Q: An arginine in a target loop, with a tyrosine next to it, meets both chains of this antibody Fv. The target is a PemK/MazF family toxin from a type II toxin-antitoxin system in Chloroflexota.

Target sequence: MTRTPHTITGENSMPYRRGDVILVPFPFSDLGTTKVRPAIVVSSDLYHKTEPDLLLVAITTKISAATNPTDYVLSDWAEAGLRYPSASKTVLFTLSPARVEYRIGALTARDLAEVDRRLRRALALET

Starting binder: VH: EVQLVESGGGLVQPDGSLRLSCAVSGYTFSSNYPMNWIRQAPGKGLEWVASVENNGILGYNPSVKGRITISRDDSKNTFYLQMNSLRAEDTAVYYCARYHYDLKGQPELVWGQGTLVTVSS VL: DIQLTQSPSSLSASVGDRVTITCRASQSNIGFGGDPDNWYQQKPGKAPKLLIYAADDRASGVPSRFSGSGSGTDFTLTISSLQPEDFATYYCQQDGYLFSTFGQGTKVEIK

Folding the sequences together gives this model.
Amino acid sequence: MTRTPHTITGENSMPYRRGDVILVPFPFSDLGTTKVRPAIVVSSDLYHKTEPDLLLVAITTKISAATNPTDYVLSDWAEAGLRYPSASKTVLFTLSPARVEYRIGALTARDLAEVDRRLRRALALET
Amino acid sequence: EVQLVESGGGLVQPDGSLRLSCAVSGYTFSSNYPMNWIRQAPGKGLEWVASVENNGILGYNPSVKGRITISRDDSKNTFYLQMNSLRAEDTAVYYCARYHYDLKGQPELVWGQGTLVTVSS
Amino acid sequence: DIQLTQSPSSLSASVGDRVTITCRASQSNIGFGGDPDNWYQQKPGKAPKLLIYAADDRASGVPSRFSGSGSGTDFTLTISSLQPEDFATYYCQQDGYLFSTFGQGTKVEIK
């Protein structure tokens, strides 16, 4: 499905929302157009009202090595659009929404809640 | 049990066209699983041709981009590979392959038996 | 574009031998978790069979004598004790979103 040509309606306000799984170029490599990786949108709608970029959490297929307290092996990775069993790693980075290649799905509510717990842990925000 | 059956192969002239079909049966999960076309020239190795991801996004090997199109017909549970402007180097057995998840959620790439495409004058 | 080179291209071995096949990617391009590194077995006239996914995870039903290791630019398939049914051609793959690539293959023959 092709999207409507980039209209100014809604000022093309952030088409992505918290929990979305998106394909993005690697931020630490000289990516051509042939290599993308999935990431999780964790920035809120409130954040998007005033900030131009997404806040993202990384995803890995190395689930056997995802043993850190801030890692989470996704329960519903297939429903989220991922090709293989995958884990979130609480490696935070920013990216312009213009750099997103595709949205492939979204985390289930239970997986997003678990990712949220790891974010709070990583940022020392647990109560 | 997921099964894949390719059809539509045969002999075709250079610069000709051919449409391959991959009929899918025995689903145990959502129909949104990714689907791949992979080919193997006689005596040669495996080459990825094209894919459709879970959400319908398409990927193509640069060597075939512009000449080959992958599509699907959900009402027939069938995937297609439309091949145009065929060349001798397109001669190969064409496989369709799709992920299948077992009861433990482990992925397995399930392959069809393949269909032979021969491009010859 | 990423190219995968397998070593060796072929080998001869006896039942019971330990066999190691290596795969090298042309680029070390993995940032946070990289694309899965997979291994396949193919016997003549048959479709390939997935053995290893994500570098070191065995696919369902694959015997424990098959193991994978490594990541990034270098990863390996090891068969700890070769059995008669293991004489086949083996392929590595890097399976990315929107792009995938295979190594050229390694033929394992009976000595």
């Amino acid at each position: 499905m092709t999207r409507t040509p980039h209209t100014i309606t809604g000022e093309n306000s952030m088409p992505y929302r918290r929990g979305d799984v998106i394909l993005v170029p690697f931020p630490f490599s000289d990516l051509g157009t042939t290599k993308v990786r999935p990431a999780i949108v964790v920035s809120s709608d409130l954040y998007h009202k005033t900030e131009p970029d997404l806040l993202l959490v990384a995803i890995t297929t190395k689930i056997s090595a995802a043993t850190n307290p801030t890692d989470y092996v996704l329960s519903d990775w297939a429903e989220a659009g991922l090709r293989y069993p995958s884990a979130s790693k609480t490696v935070l980075f920013t990216l312009s929404p213009a750099r997103v290649e595709y949205r492939i799905g979204a985390l289930t509510a239970r997986d997003l809640a678990e990712v949220d717990r790891r974010l709070r842990r990583a940022l020392a925000l647990e109560t | 049990e997921v099964q894949l059956v390719e059809s539509g192969g045969g002999l075709v002239q250079p610069d000709g066209s051919l449409r391959l079909s991959c009929a899918v049966s025995g689903y145990t999960f959502s129909s949104n699983y990714p689907m791949n076309w992979i080919r193997q020239a006689p005596g040669k190795g495996l080459e990825w041709v094209a894919s459709v991801e879970n959400n319908g996004i398409l990927g193509y090997n640069p060597s075939v981009k512009g000449r080959i199109t992958i599509s699907r017909d959900d009402s027939k549970n069938t995937f297609y590979l439309q091949m145009n402007s065929l060349r001798a180097e397109d001669t190969a057995v064409y496989y369709c392959a799709r992920y299948h998840y077992d009861l433990k959620g482990q992925p397995e790439l399930v392959w069809g038996q393949g269909t032979l495409v021969t491009v010859s004058s | 574009d990423i190219q995968l080179t397998q070593s060796p291209s072929s080998l001869s071995a006896s039942v019971g031998d330990r066999v190691t096949i290596t795969c090298r990617a042309s680029q070390s391009n993995i940032g946070f978790g990289g694309d899965p590194d997979n291994w396949y077995q193919q016997k003549p006239g048959k479709a390939p069979k997935l053995l290893i996914y994500a570098a070191d995870d065995r696919a369902s039903g694959v015997p424990s004598r098959f193991s994978g290791s490594g990541s990034g630019t270098d990863f390996t398939l090891t068969i700890s004790s070769l059995q008669p049914e293991d004489f086949a051609t083996y392929y590595c793959q890097q399976d990315g979103y929107l792009f995938s690539t295979f190594g050229q293959g390694t033929k394992v023959e009976i000595k």

How do they fit together?

A: The arginine is target R83, which forms salt bridges with heavy E53 and light D95. Binder residues are always labelled heavy or light, and numbering runs sequentially along each chain. All structures and binding outcomes here are computational estimates, and none has been measured.

Q: With the starting design as the reference, how does light G to D at position 33 look for binding?

A: Unremarkable, with predicted binding about unchanged. The CDR-L1 glycine only grazes the target, while aspartate forms a salt bridge with target R37. Light D35 loses its own bridge to that arginine, so one charge pair may simply replace another. The reference stays.

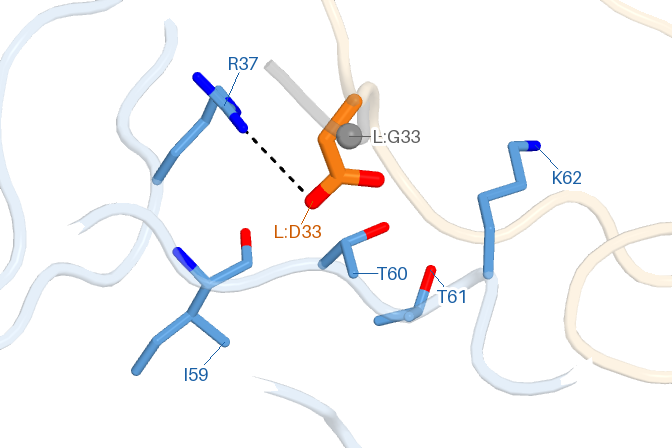
Light G to D at position 33 near target R37 and T61, with the old side chain gray, the new one orange and target residues blue. Dashes in these pictures mark polar contacts in a single prediction; a bond that most other predictions lack is treated as absent in the text.

Q: Is a candidate with heavy S to N at position 51, heavy N to A at 55 and light Y to R at 97 a better binder?

A: No, it is predicted to be poorer. Light Y97 lies against target L23, P38, L82 and R83 and hydrogen bonds to the R83 backbone; arginine keeps only the L23 contact. Heavy A55 gives up hydrogen bonds to the backbone of target R103 and I104, while heavy position 51 stays marginal. Either loss could be responsible.

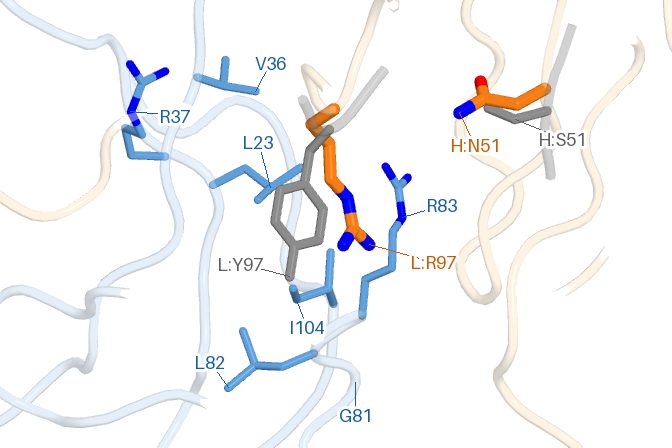
Light Y to R at position 97 and heavy S to N at 51, with target L23, L82 and R83.

Q: Do light N to S at position 29, G to F at 34 and F to L at 99 make the binder stickier?

A: No, it is modelled as about equally sticky. Light position 34 trades a backbone hydrogen bond to target R37 for one to T61, and its new ring rests on target K62. The other two positions have little contact before or after. None of these mutations is kept.

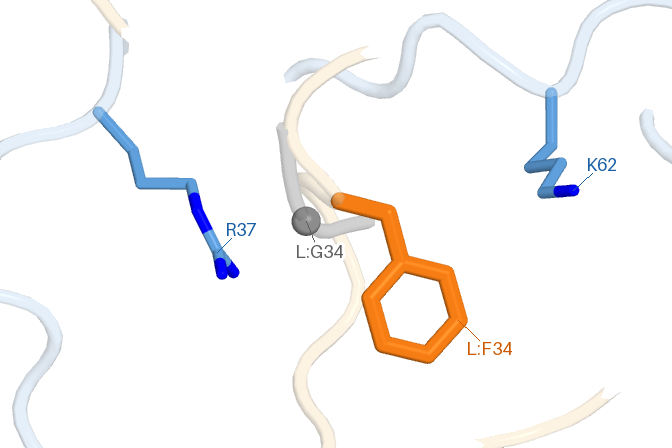
Light G to F at position 34, with target R37 and K62.

Q: Does light L to I at position 98 improve complementarity?

A: No, computed binding is about the same, and the reference stands. This CDR-L3 side chain shifts from target Y102 to V36, plausibly exchanging one hydrophobic contact for a comparable one.

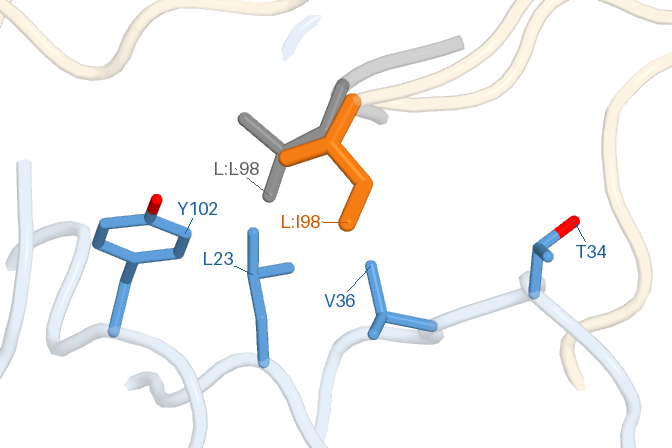
Light L to I at position 98, with target V36 and Y102.

Q: How do heavy S to D at position 30, heavy E to L at 53 and light D to N at 35 look?

A: Very poor; predicted binding deteriorates sharply. No reliable bound arrangement emerges, so the new contacts are unknown. In the reference, heavy E53 pairs with target R83 and light D35 with target K35 and R37, while heavy S30 has no lasting contact. Removing both acids from a basic surface is a likely cause.

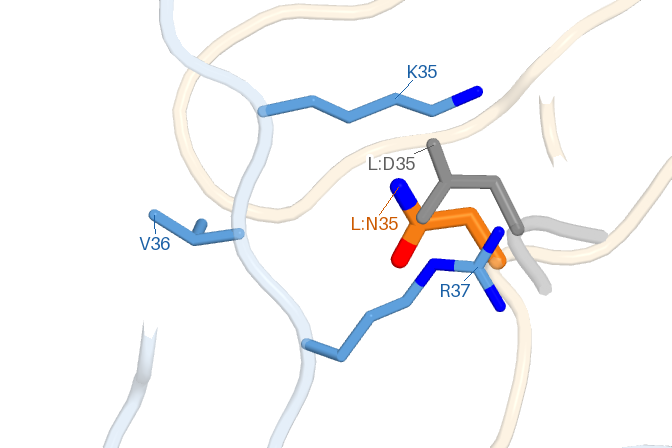
Light D to N at position 35, with target K35 and R37.

Q: Does a candidate with heavy Y to K at position 99, light Y to V at 53 and light D to M at 95 beat the reference?

A: No, it is predicted to be far poorer, and its placement on the target is uncertain. Heavy Y99 and light D95 originally both touch target R83 and hydrogen bond to Y84; light Y53 makes no consistent contact. Losing an acid and adding a lysine beside that arginine could be costly, though no mutation is isolated.

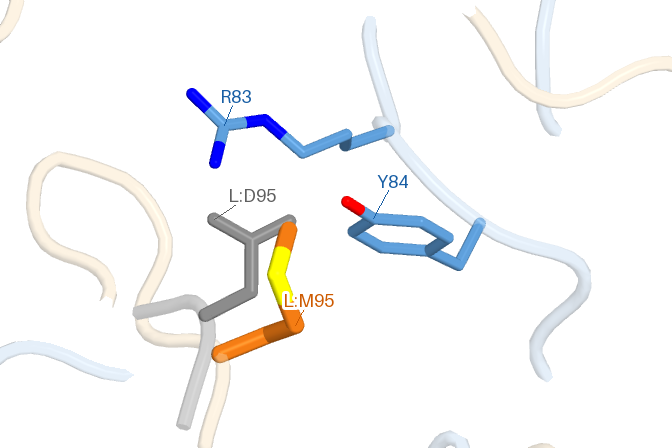
Light D to M at position 95, with target R83 and Y84.

Q: Is the binder stickier with heavy P to E at position 107, light G to D at 31 and light L to G at 98?

A: No, far less sticky in the prediction, with no trustworthy structure to inspect. In the reference, heavy P107 sits against target Y84 and P85, light L98 meets target Y102, and light G31 brushes target F26. Charges beside these rings, or the missing leucine side chain, may spoil the fit.

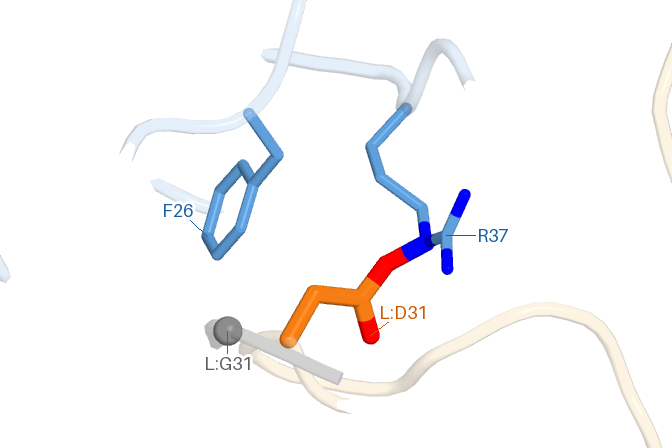
Light G to D at position 31, with target F26 and R37.

Q: Does complementarity improve with heavy Y to R at position 101, light G to M at 33 and light D to I at 35?

A: No, modelled binding worsens. Heavy R101 keeps contact with target W77 and adds a salt bridge to target E79, and light M33 engages target R37. However, light I35 cannot make the aspartate's bridges to target K35 and R37, which may outweigh those gains.

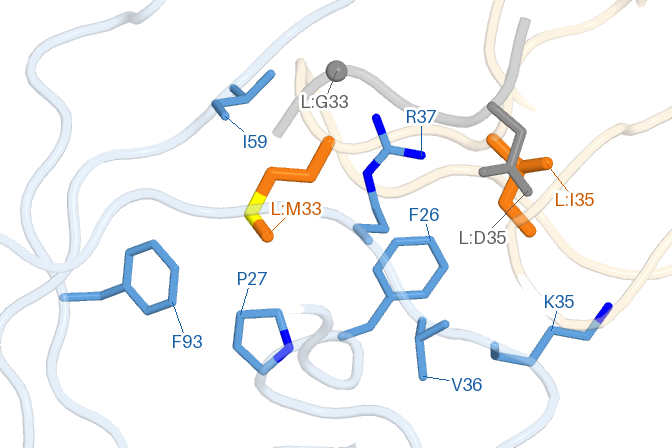
Light G to M at position 33 and D to I at 35, with target F26, K35 and R37.

Q: How do heavy N to L at position 54, light G to D at 33 and light P to Y at 36 look?

A: Promising: predicted binding improves, and this candidate becomes the reference. Heavy L54 extends its position's contact from target G81 to L82 and R83. Light D33 hydrogen bonds to target T60 and, through its backbone, to T61. Light Y36 covers target T61 and Y84 as the proline does, while heavy Y101 and light Y97 gain contact with target Y84. Fuller packing around that loop may help. Light D33 alone makes little difference, but the credit within this combination cannot be divided.

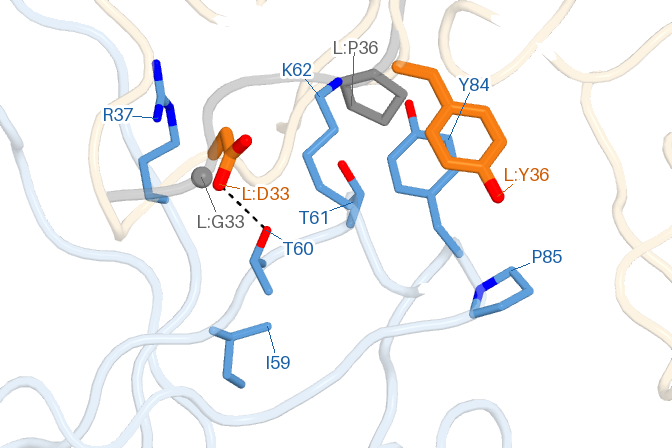
Light G to D at position 33 and P to Y at 36, with target T60, T61 and Y84.

Q: Does heavy I to R at position 57 give a better binder than this new reference?

A: No, a far poorer one is predicted. Both side chains lie against target Y102, so the contacts do not explain the drop. One possibility is that a positive charge is unwelcome near target R103.

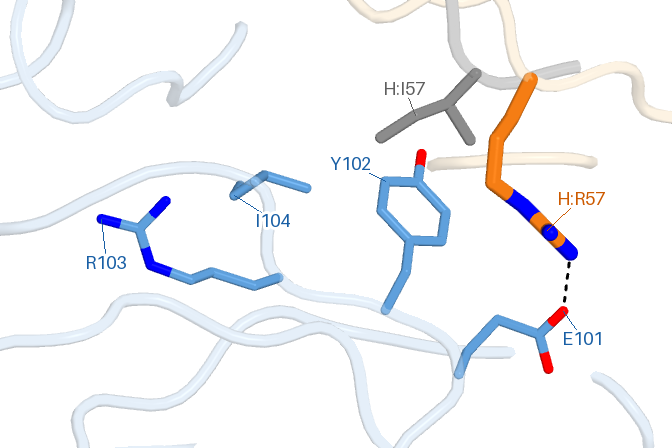
Heavy I to R at position 57, with target Y102 and R103.

Q: Does heavy G to Y at position 59 make it stickier?

A: No, it is expected to be about equally sticky. Tyrosine adds a hydrogen bond to target R83 where glycine has no stable contact. That bond may only repay the cost of displacing water, and the glycine stays.

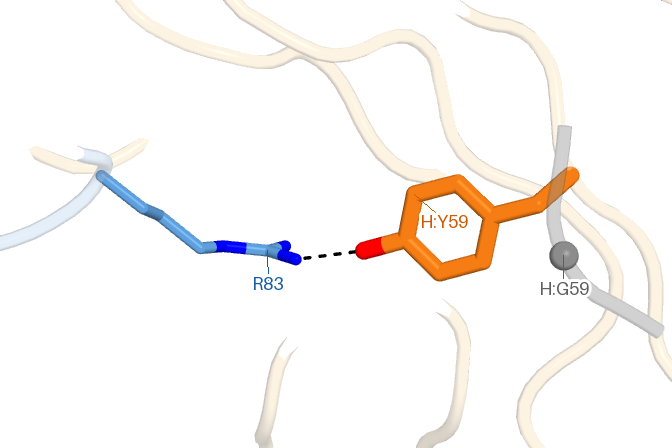
Heavy G to Y at position 59, with target R83.

Q: Does heavy P to Y at position 34 improve the fit?

A: Yes, computed binding improves, and the mutation joins the reference. Both residues touch target R83 from CDR-H1, and heavy Y101 now reaches that arginine too. An aromatic ring plausibly offers a broader surface for its flat, charged end.

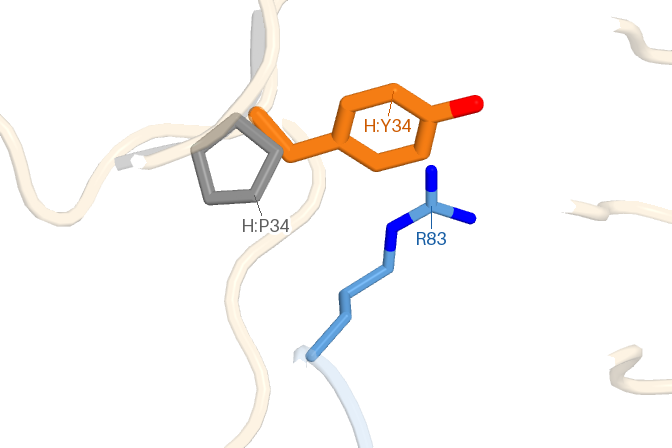
Heavy P to Y at position 34, with target R83.

Q: How does light Y to M at position 36 look?

A: Poor; predicted binding deteriorates. Methionine holds on to target Y84 but loses T61, and heavy Y101 shifts from target R83 to W77 and P85. Proline and tyrosine both span target T61 and Y84, suggesting that a ring fills this space better than a flexible chain.

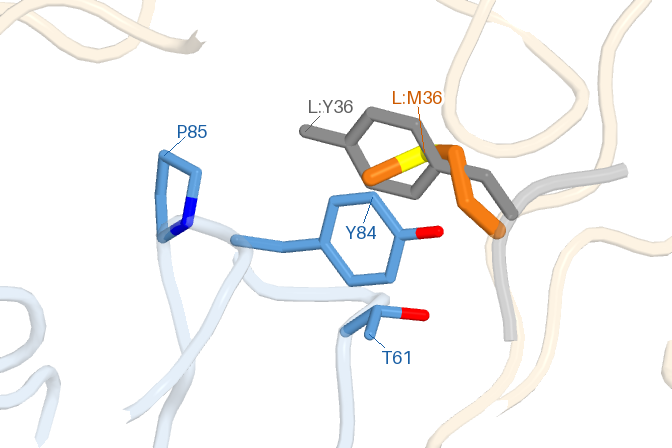
Light Y to M at position 36, with target T61, Y84 and P85.

Q: Is the candidate with light Q to E at position 27 a better binder?

A: No, it is predicted to be on par and is not kept. Glutamine skims target K35 and glutamate skims target T33. The added charge finds no salt bridge, probably because it sits at the rim of the interface.

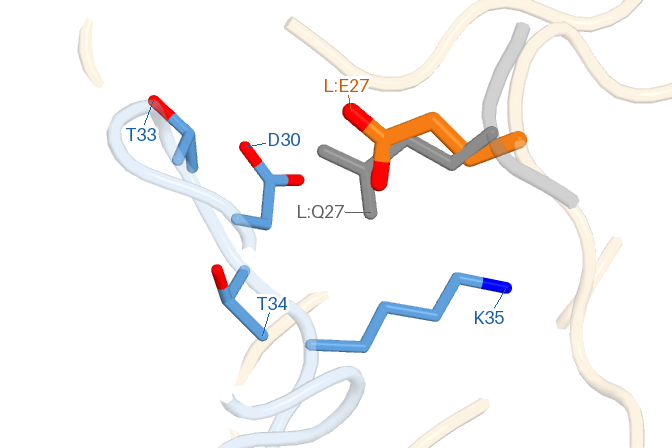
Light Q to E at position 27, with target T33 and K35.

Q: Does light D to V at position 95 make the binder stickier?

A: No, it is modelled as far less sticky. Valine preserves the backbone hydrogen bond to target Y84 but loses the side-chain bond to it and the salt bridge with target R83. This single mutation points to a need for the carboxylate, consistent with the earlier candidate carrying methionine here.

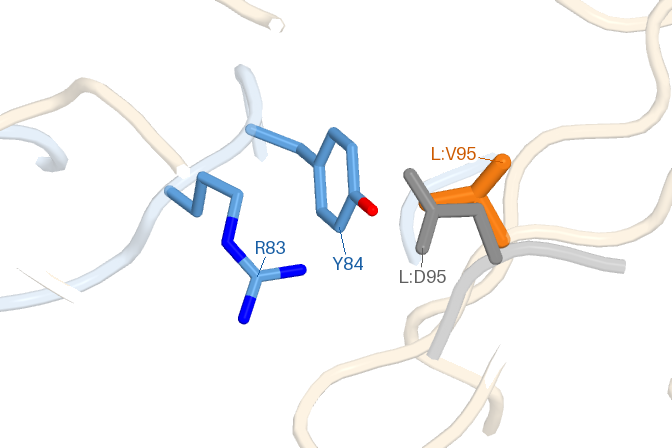
Light D to V at position 95, with target R83 and Y84.

Q: Does light F to Y at position 32 improve complementarity?

A: No, predicted binding is essentially unchanged, so phenylalanine stays. Tyrosine remains on target F26, leaves A58 for K35 and V36, and hydrogen bonds to the V36 backbone. Among other shifts, light D35 switches its salt bridge from target K35 to K62. Gains and losses appear to cancel.

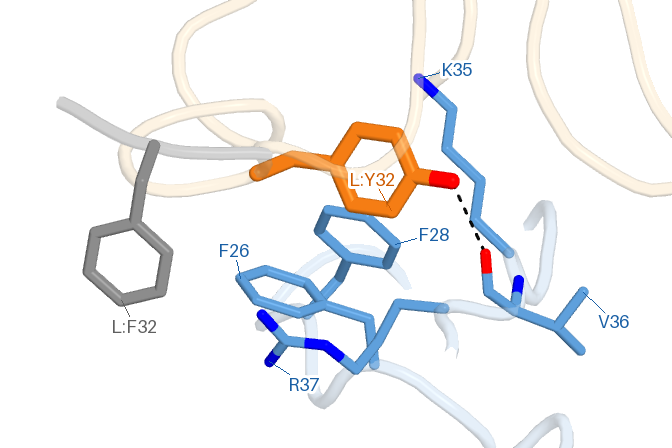
Light F to Y at position 32, with the old binder laid onto the new pose beside target F26, K35 and V36.

Q: Which design comes out best overall?

A: The one carrying heavy Y34 and L54 with light D33 and Y36, which is predicted to bind far better than the start and has a confidently modelled interface.

Final binder: VH: EVQLVESGGGLVQPDGSLRLSCAVSGYTFSSNYYMNWIRQAPGKGLEWVASVELNGILGYNPSVKGRITISRDDSKNTFYLQMNSLRAEDTAVYYCARYHYDLKGQPELVWGQGTLVTVSS VL: DIQLTQSPSSLSASVGDRVTITCRASQSNIGFDGDYDNWYQQKPGKAPKLLIYAADDRASGVPSRFSGSGSGTDFTLTISSLQPEDFATYYCQQDGYLFSTFGQGTKVEIK

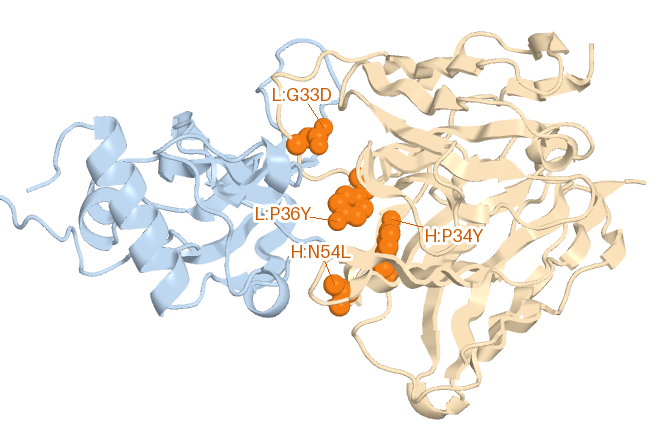
The whole final complex, with the target pale blue, the binder pale orange and side chains that differ from the start as orange spheres.

Q: What does this target want from a binder?

A: The predictions favor surrounding target R83 and Y84 with acids and aromatic rings. Single mutations support aspartate at light 95 and tyrosines at heavy 34 and light 36. Heavy E53, heavy L54 and light Y97 also engage that loop, though their evidence comes from combined mutations.

Beyond it, they favor an acid at light 35 near target K35, backbone hydrogen bonds from CDR-L1 to target T61, a ring at light 32 against target F26, and branched hydrophobic side chains at heavy 57 and light 98. They disfavor removing the interface acids or placing arginine at heavy 57, and an extra hydrogen bond or peripheral charge does not by itself promise better predicted binding.